The target is a Regulator of ribonuclease activity B domain-containing protein from Aequorivita.

Target sequence: MSRKKANKRIFEILHAFGDDGQEKRPVTHWFYFEKRKDLKLFESYAWDIGFQTSVKHLRKRKNYDKLLLIIYRVESVNKSFIDFDTMEFFEIAKKYNGIYDGWETPIEMD

Starting nanobody binder, numbered sequentially along the chain: EVQLVESGGGLVQAGGSLRLSCVASGITISGNSMAWYRQPPGNERDWVATINRRGTLYADSVKGRFTVSRDNAKNTLYLQMNSLEPEDTATYYCWDYVNGIWGQGTLVTVSS

In silico complex, binder last:
Amino acid sequence: MSRKKANKRIFEILHAFGDDGQEKRPVTHWFYFEKRKDLKLFESYAWDIGFQTSVKHLRKRKNYDKLLLIIYRVESVNKSFIDFDTMEFFEIAKKYNGIYDGWETPIEMD
Amino acid sequence: EVQLVESGGGLVQAGGSLRLSCVASGITISGNSMAWYRQPPGNERDWVATINRRGTLYADSVKGRFTVSRDNAKNTLYLQMNSLEPEDTATYYCWDYVNGIWGQGTLVTVSS
Repeated sequence: MSRKKANKRIFEILHAFGDDGQEKRPVTHWFYFEKRKDLKLFESYAWDIGFQTSVKHLRKRKNYDKLLLIIYRVESVNKSFIDFDTMEFFEIAKKYNGIYDGWETPIEMD
Repeated sequence: EVQLVESGGGLVQAGGSLRLSCVASGITISGNSMAWYRQPPGNERDWVATINRRGTLYADSVKGRFTVSRDNAKNTLYLQMNSLEPEDTATYYCWDYVNGIWGQGTLVTVSS
């Protein structure tokens, strides 16, 4: 599923629960890296654009290490900004030998 | 040849202004997340400002004094620096997050 199609589905779910995205909420993005130096490059970019970050060390198998980078900020969401953000995050993560795994946000419903 | 070239640095008295330019060649920077960094003598590179499609962000030390902008027709990123202080003395670099390239830098010296 393309990033734009996945984003559209997320916004359809928000709208189905009466959430138009205008209320500020935590928005979280997920990245995986093999090397800490590469993660640090992306983390610096994330800070420069106003995100907070969290790093977790994951062992997928005995011979492999994998690092999880979580970036987040409190913001309103709309489709066009999210489409641009997710496209840029994918491109920059790839340049730093990382994998962008998508984003999530809580639903603001009654 | 792909490069970023900064210019506009020089010697300026405290309280003065300078406008730095970063001209890209071999790539298009329109729409890319771009940044200015600076390296004071004997120190690490420090983040100054970022521009992206959502807007601009600034380090606390330069807010209200520096403005980043760009001219897509000229493929150029700018840093307008006002109310300069001796602490602003540094080599200034532009950075393209998307292409992962630095310029060579331009030296700004602010005298008291």

All structures and changes in binding described here are computed predictions, not measurements.

## Design 1: S33N

The first mutation, S33N, replaces a CDR1 serine that hydrogen bonds to the target's E88 through both backbone and side chain. The modelled interaction gets much weaker. No reliable pose emerges, possibly because the longer asparagine cannot keep both bonds in place. The starting nanobody remains the incumbent, the best design so far.

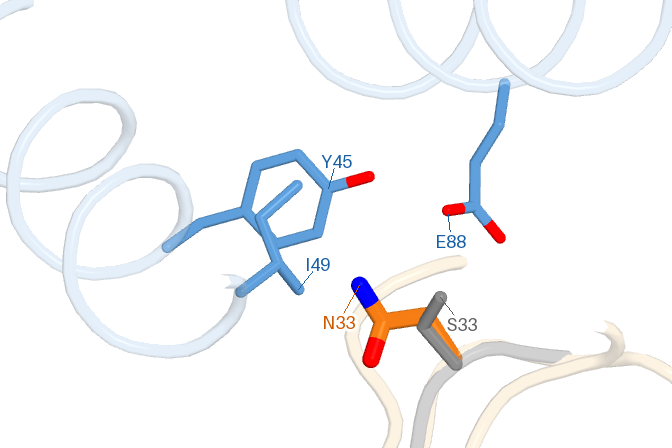
S33N overlaid on the incumbent's pose near target Y45, I49 and E88, with the old side chain gray, the new one orange and target residues blue. Here and below, any dashes link polar atoms that lie close in one sampled model; the text goes by what most predictions agree on, which may be fewer bonds.

## Design 2: S33R

S33R puts arginine in place of the same serine, the partner of target E88. The result is a far weaker modelled interaction, with no dependable pose. Arginine could in principle pair with glutamate, but its length may matter more than its charge here.

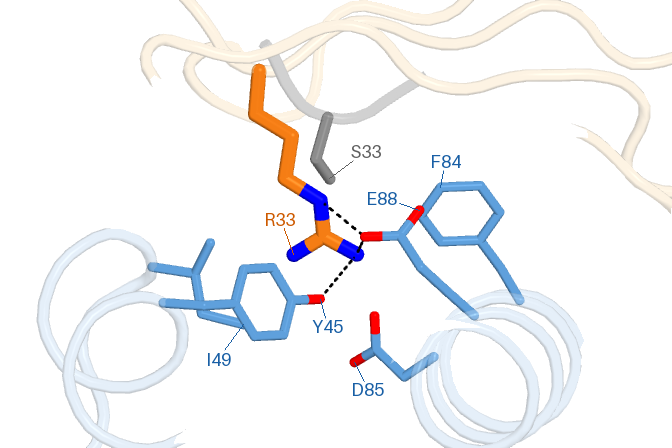
S33R with target F84, D85 and E88.

## Design 3: R54Y

R54Y alters a CDR2 arginine that forms salt bridges with target E75 and D85 and rests on F81, while lying near the similarly charged R73. The modelled interaction weakens. Tyrosine packs against F81 and D85 and hydrogen bonds to D85 and the F81 backbone. These contacts, and relief from the repulsion, apparently do not offset the lost salt bridges or the demands of fitting a rigid ring.

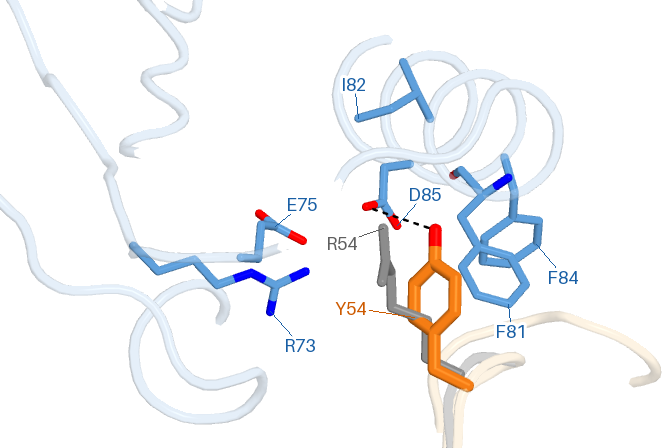
R54Y with target R73, E75, F81 and D85.

## Design 4: S33I

S33I exchanges the serine bonded to target E88 for a branched hydrophobic residue. In the model, the interaction becomes much weaker. The binder has no convincing placement, plausibly because isoleucine adds bulk and offers the glutamate no side-chain hydrogen bond.

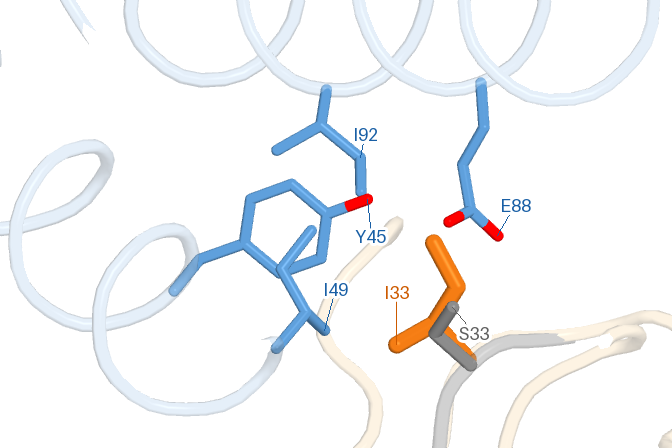
S33I overlaid on the incumbent's pose near target Y45, I49 and E88.

## Design 5: L57W

L57W enlarges a CDR2 leucine that lies against target I49. The modelled interaction gets stronger, and this design becomes the incumbent. Tryptophan covers both D48 and I49 of the target, and the binder's N52 now meets target F84. The broad indole ring probably buries more of this helical surface and may help seat the rest of the loop.

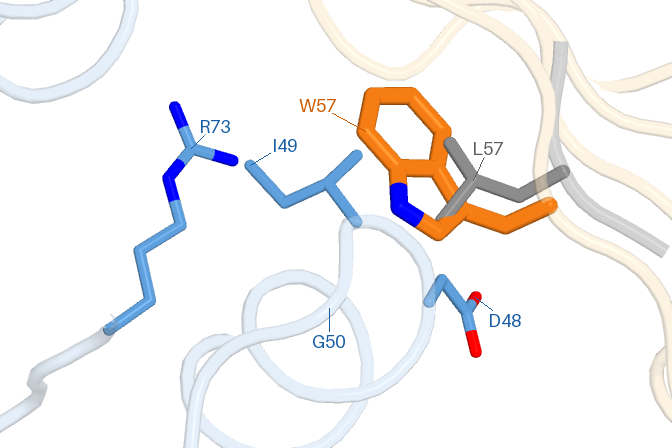
L57W with target D48, I49 and G50.

## Design 6: Y97V

Y97V shortens a CDR3 tyrosine that packs against target Y45 and D48 and hydrogen bonds to D48. Relative to the new incumbent, the modelled interaction is far weaker. The pose becomes uncertain, which is understandable given that valine has neither the aromatic face nor the hydroxyl.

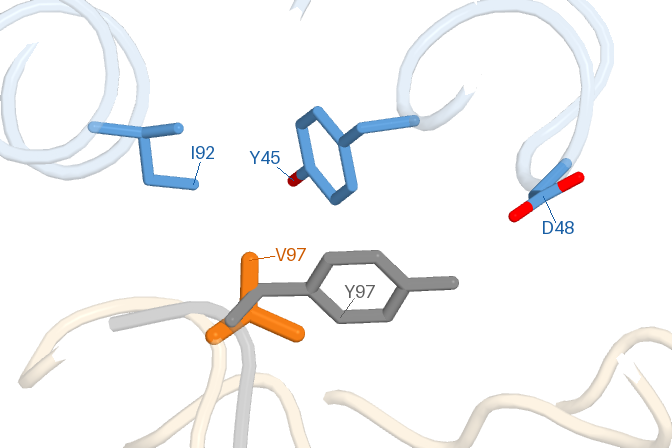
Y97V with target Y45, D48 and I92.

## Design 7: S33Y

S33Y moves the hydroxyl of the serine that bonds to target E88 onto the end of a ring. A large weakening of the modelled interaction follows, and no pose can be trusted. A hydroxyl alone is evidently insufficient; it probably has to sit close to the backbone.

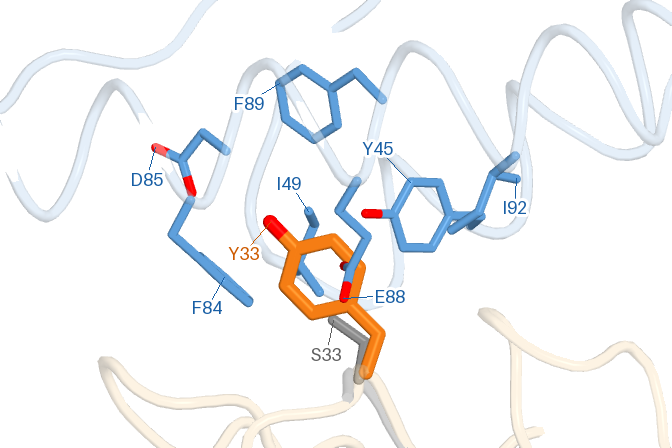
S33Y overlaid on the incumbent's pose near target Y45, F84 and E88.

## Design 8: W57F

W57F substitutes a smaller aromatic residue for the tryptophan covering target D48 and I49. The modelled interaction gets weaker. Phenylalanine touches only I49, and the contacts of binder T50 with target D48 and binder N52 with target F84 disappear, although binder V98 gains one with target I92. The reach of the indole seems to count for more than aromatic character alone.

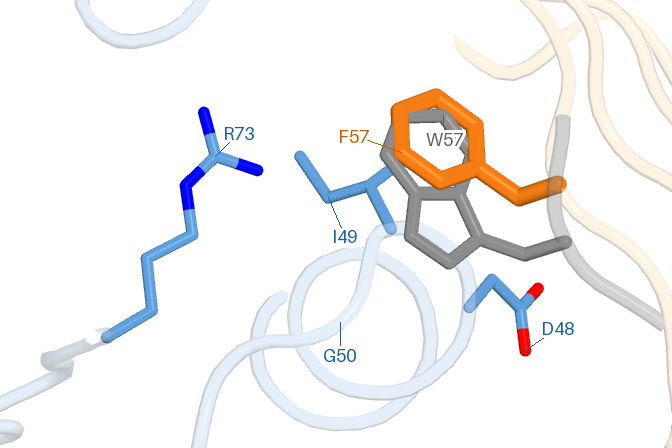
W57F with target D48, I49 and G50.

## Design 9: S33R

S33R again replaces the serine bonded to target E88, now with W57 present. The modelled interaction is much weaker than the incumbent's. As before, the binder finds no reliable pose, so the added packing in CDR2 does not appear to make up for a long side chain here.

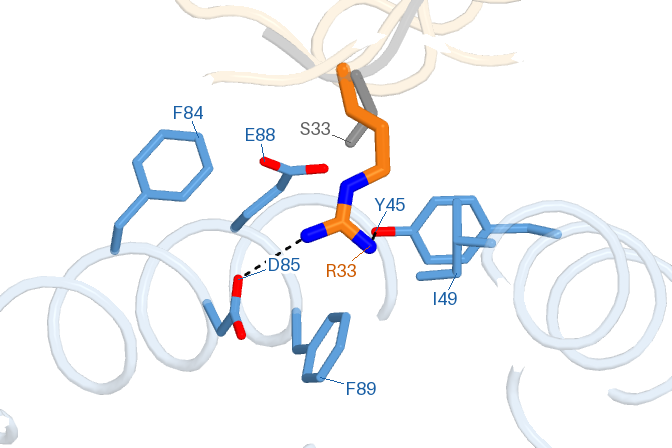
S33R with target Y45, D85 and E88.

## Design 10: S33A+R54Y

S33A+R54Y removes the serine hydroxyl directed at target E88 and the arginine that pairs with target E75 and D85. Together they leave the modelled interaction far weaker, without a credible pose. Alanine adds no bulk, so the lost hydroxyl may matter, but R54Y is unfavorable by itself and the effects cannot be separated.

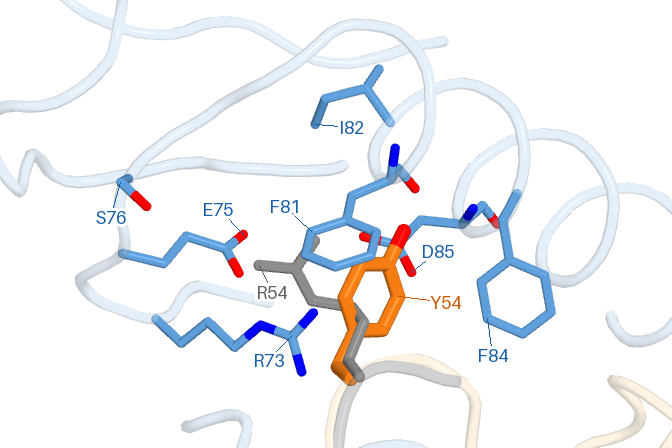
R54Y overlaid on the incumbent's pose near target R73, E75, F81 and D85.

## Design 11: Y97F+G100S

Y97F+G100S takes the hydroxyl from the tyrosine contacting target Y45 and D48, and adds a side chain to a CDR3 glycine that only grazes target K95. The modelled interaction weakens sharply. With no dependable pose, either mutation could be responsible: phenylalanine cannot hydrogen bond to D48, and serine may restrict the loop.

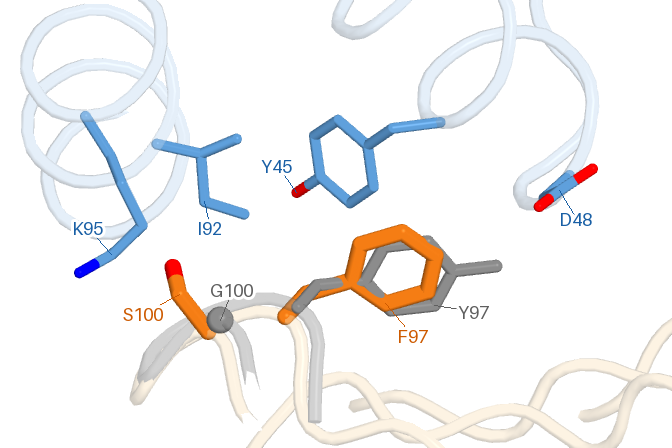
Y97F+G100S overlaid on the incumbent's pose near target Y45, D48 and K95.

## Design 12: G100Y

G100Y places a large ring at the glycine that brushes target K95. This makes the modelled interaction much weaker. The tyrosine does pack against target K95 and Y96, so the contacts do not explain the loss. One possibility is that the loop needs a backbone conformation that glycine adopts most easily.

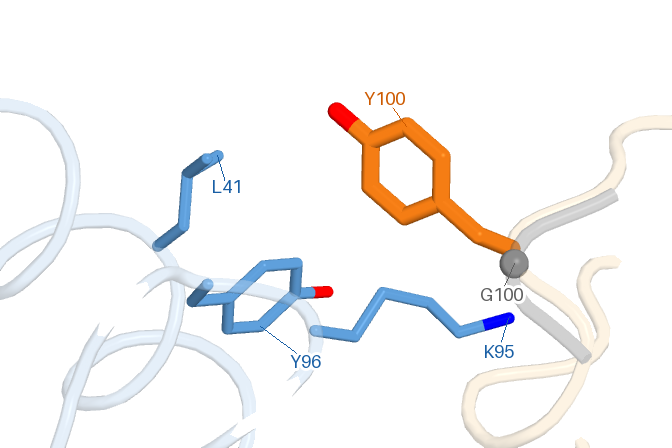
G100Y with target L41, K95 and Y96.

## Design 13: R54Y+G100E

R54Y+G100E replaces the arginine salt-bridged to target E75 and D85 and puts an acid at the glycine beside target K95. The modelled interaction is far weaker for the pair. No settled pose supports a salt bridge from the new glutamate to K95, and its effect cannot be distinguished from that of R54Y.

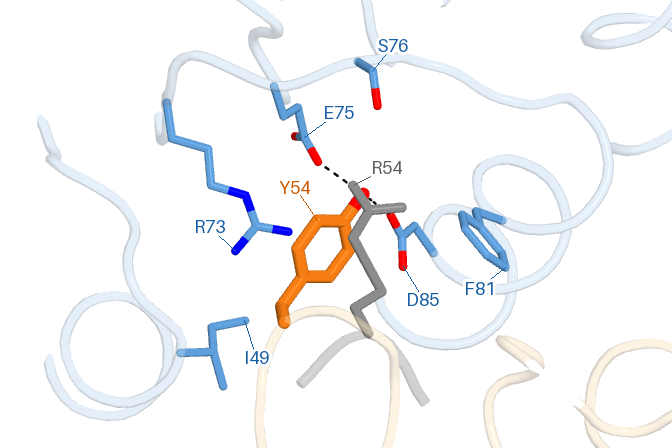
R54Y with target R73, E75, F81 and D85.

## Design 14: S30G+W57L

S30G+W57L changes a CDR1 serine with no consistent target contact and returns the tryptophan on target D48 and I49 to leucine. The modelled interaction becomes weaker. G30 likewise makes no lasting contact, L57 reaches only I49, and binder N52 loses target F84. Since this reverses the gains of design 5, position 57 is the likelier cause.

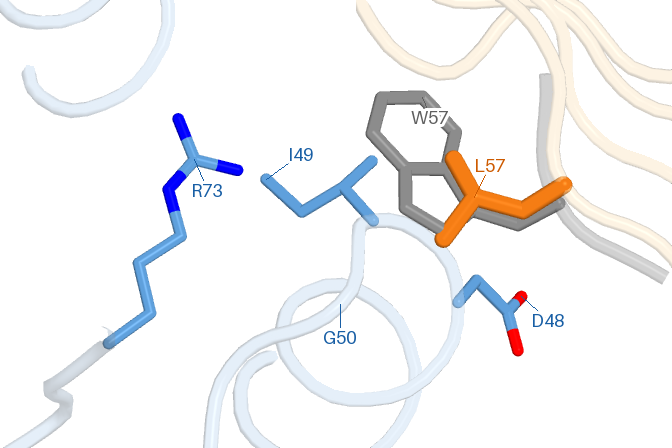
W57L with target D48, I49 and G50.

## Design 15: R54Y

R54Y appears alone on the W57 incumbent, replacing the arginine that contacts target E75, F81 and D85. Here the modelled interaction gets much weaker, and the pose is unresolved. Tyrosine thus seems a poor fit on both backgrounds, and it could by itself account for the losses in designs 10 and 13.

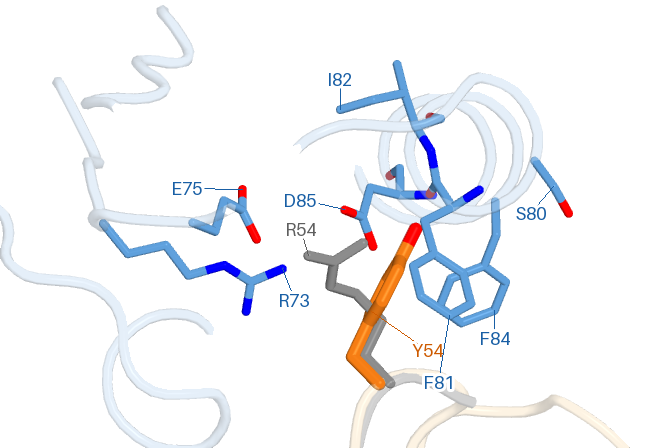
R54Y overlaid on the incumbent's pose near target R73, E75, F81 and D85.

## Design 16: S33K+N52M

S33K+N52M lengthens both the serine bonded to target E88 and the CDR2 asparagine resting on target F84. The outcome is a much weaker modelled interaction, with no trustworthy placement. Lysine fits the pattern of larger residues faring badly at position 33, so little can be concluded about methionine at 52.

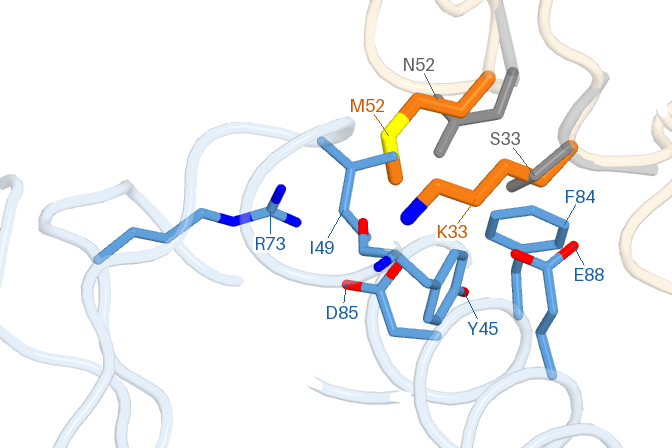
S33K+N52M overlaid on the incumbent's pose near target F84, D85 and E88.

## Design 17: N32R+R54N

N32R+R54N changes a CDR1 asparagine in marginal contact with target E88, along with the arginine that bridges to target E75 and D85 near R73. The modelled interaction gets stronger, and both mutations join W57 in the new incumbent.

R32 only skims target F84 and E88. N54 packs against target F81 and F84 and hydrogen bonds to D85 and the F81 backbone. Elsewhere, binder R53 gains a hydrogen bond to the backbone of target S80, and binder V98 meets target I92.

Tyrosine at 54 bonded to the same partners and also removed the charge near R73, so those features alone cannot explain the gain. The compact asparagine may let the loop sit closer to the helix. R32 could also contribute through its charge near E88, and neither mutation is tested alone.

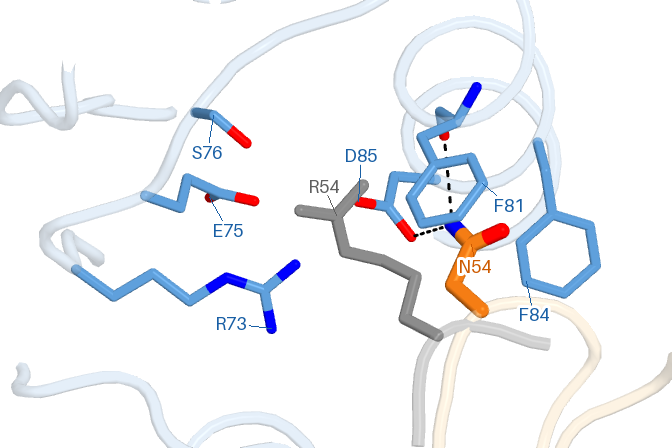
R54N with target R73, F81, F84 and D85.

## Design 18: Y97H

Y97H introduces a smaller polar ring at the tyrosine that lies on target Y45 and bonds to D48. Against the updated incumbent, the modelled interaction weakens greatly. No reliable pose is found. Histidine can form hydrogen bonds, but it is probably too short to reproduce tyrosine's packing and bonding at once.

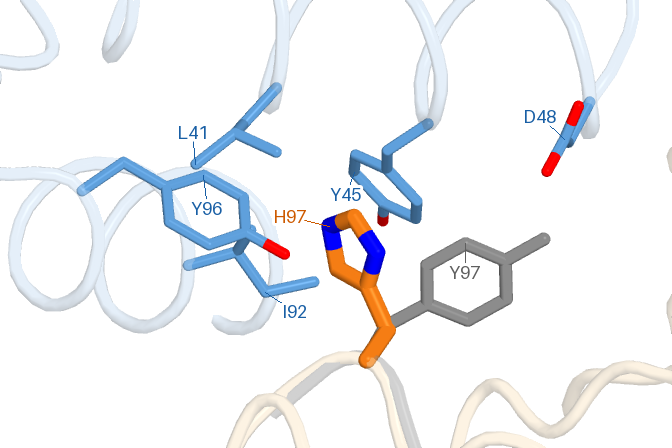
Y97H overlaid on the incumbent's pose near target Y45, D48 and I92.

## Design 19: R53T

R53T shortens a CDR2 arginine that packs against target F84 and hydrogen bonds to the side chain and backbone of target S80. The modelled interaction gets far weaker, and the incumbent stands. The pose is uncertain; threonine presumably cannot lie along F84 and still reach S80.

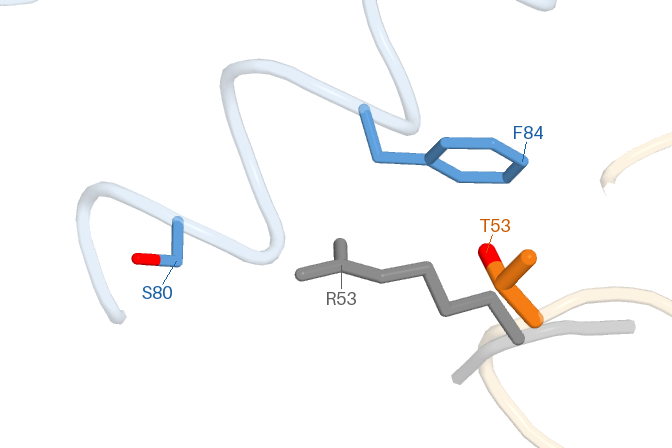
R53T with target S80 and F84.

## What the predictions favor

The best design overall is design 17, which carries N32R+R54N+L57W. Its predicted interface is confident, and its modelled interaction is much stronger than that of the starting nanobody.

Final sequence: EVQLVESGGGLVQAGGSLRLSCVASGITISGRSMAWYRQPPGNERDWVATINRNGTWYADSVKGRFTVSRDNAKNTLYLQMNSLEPEDTATYYCWDYVNGIWGQGTLVTVSS

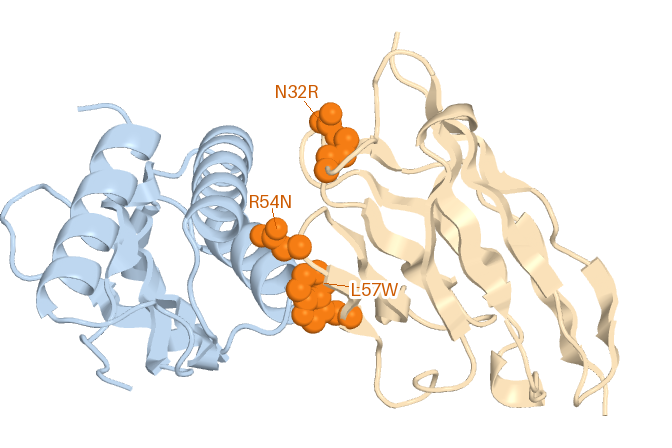
The final complex, with the target pale blue, the binder pale orange and the side chains that differ from the start as orange spheres.

The predictions favor a binder that engages two helical stretches of the target. On the stretch bearing Y45, D48 and I49, they favor tyrosine at binder position 97, for packing and a hydrogen bond to D48. They also favor tryptophan at 57, which in the final model packs on I49 and hydrogen bonds to its backbone. Binder Y37, W47 and T50 surround D48 as well, though none is varied.

Along the stretch from target S80 to K95, the preferred binder residues are a small serine at 33 for E88, a long arginine at 53 for S80 and F84, and a compact asparagine at 54 for F81, F84 and D85, the last supported only in combination with R32. Binder N52 packs on F84, V98 packs on I92, and the N99 backbone hydrogen bonds to K95.

The changes to avoid in the binder are larger residues at 33, shorter ones at 53, 57 or 97, and tyrosine at 54. Glycine is best kept at 100, although only its replacement by tyrosine is tested alone. Throughout, the predictions appear to reward side chains of the right size and reach more than a complementary charge or an extra contact.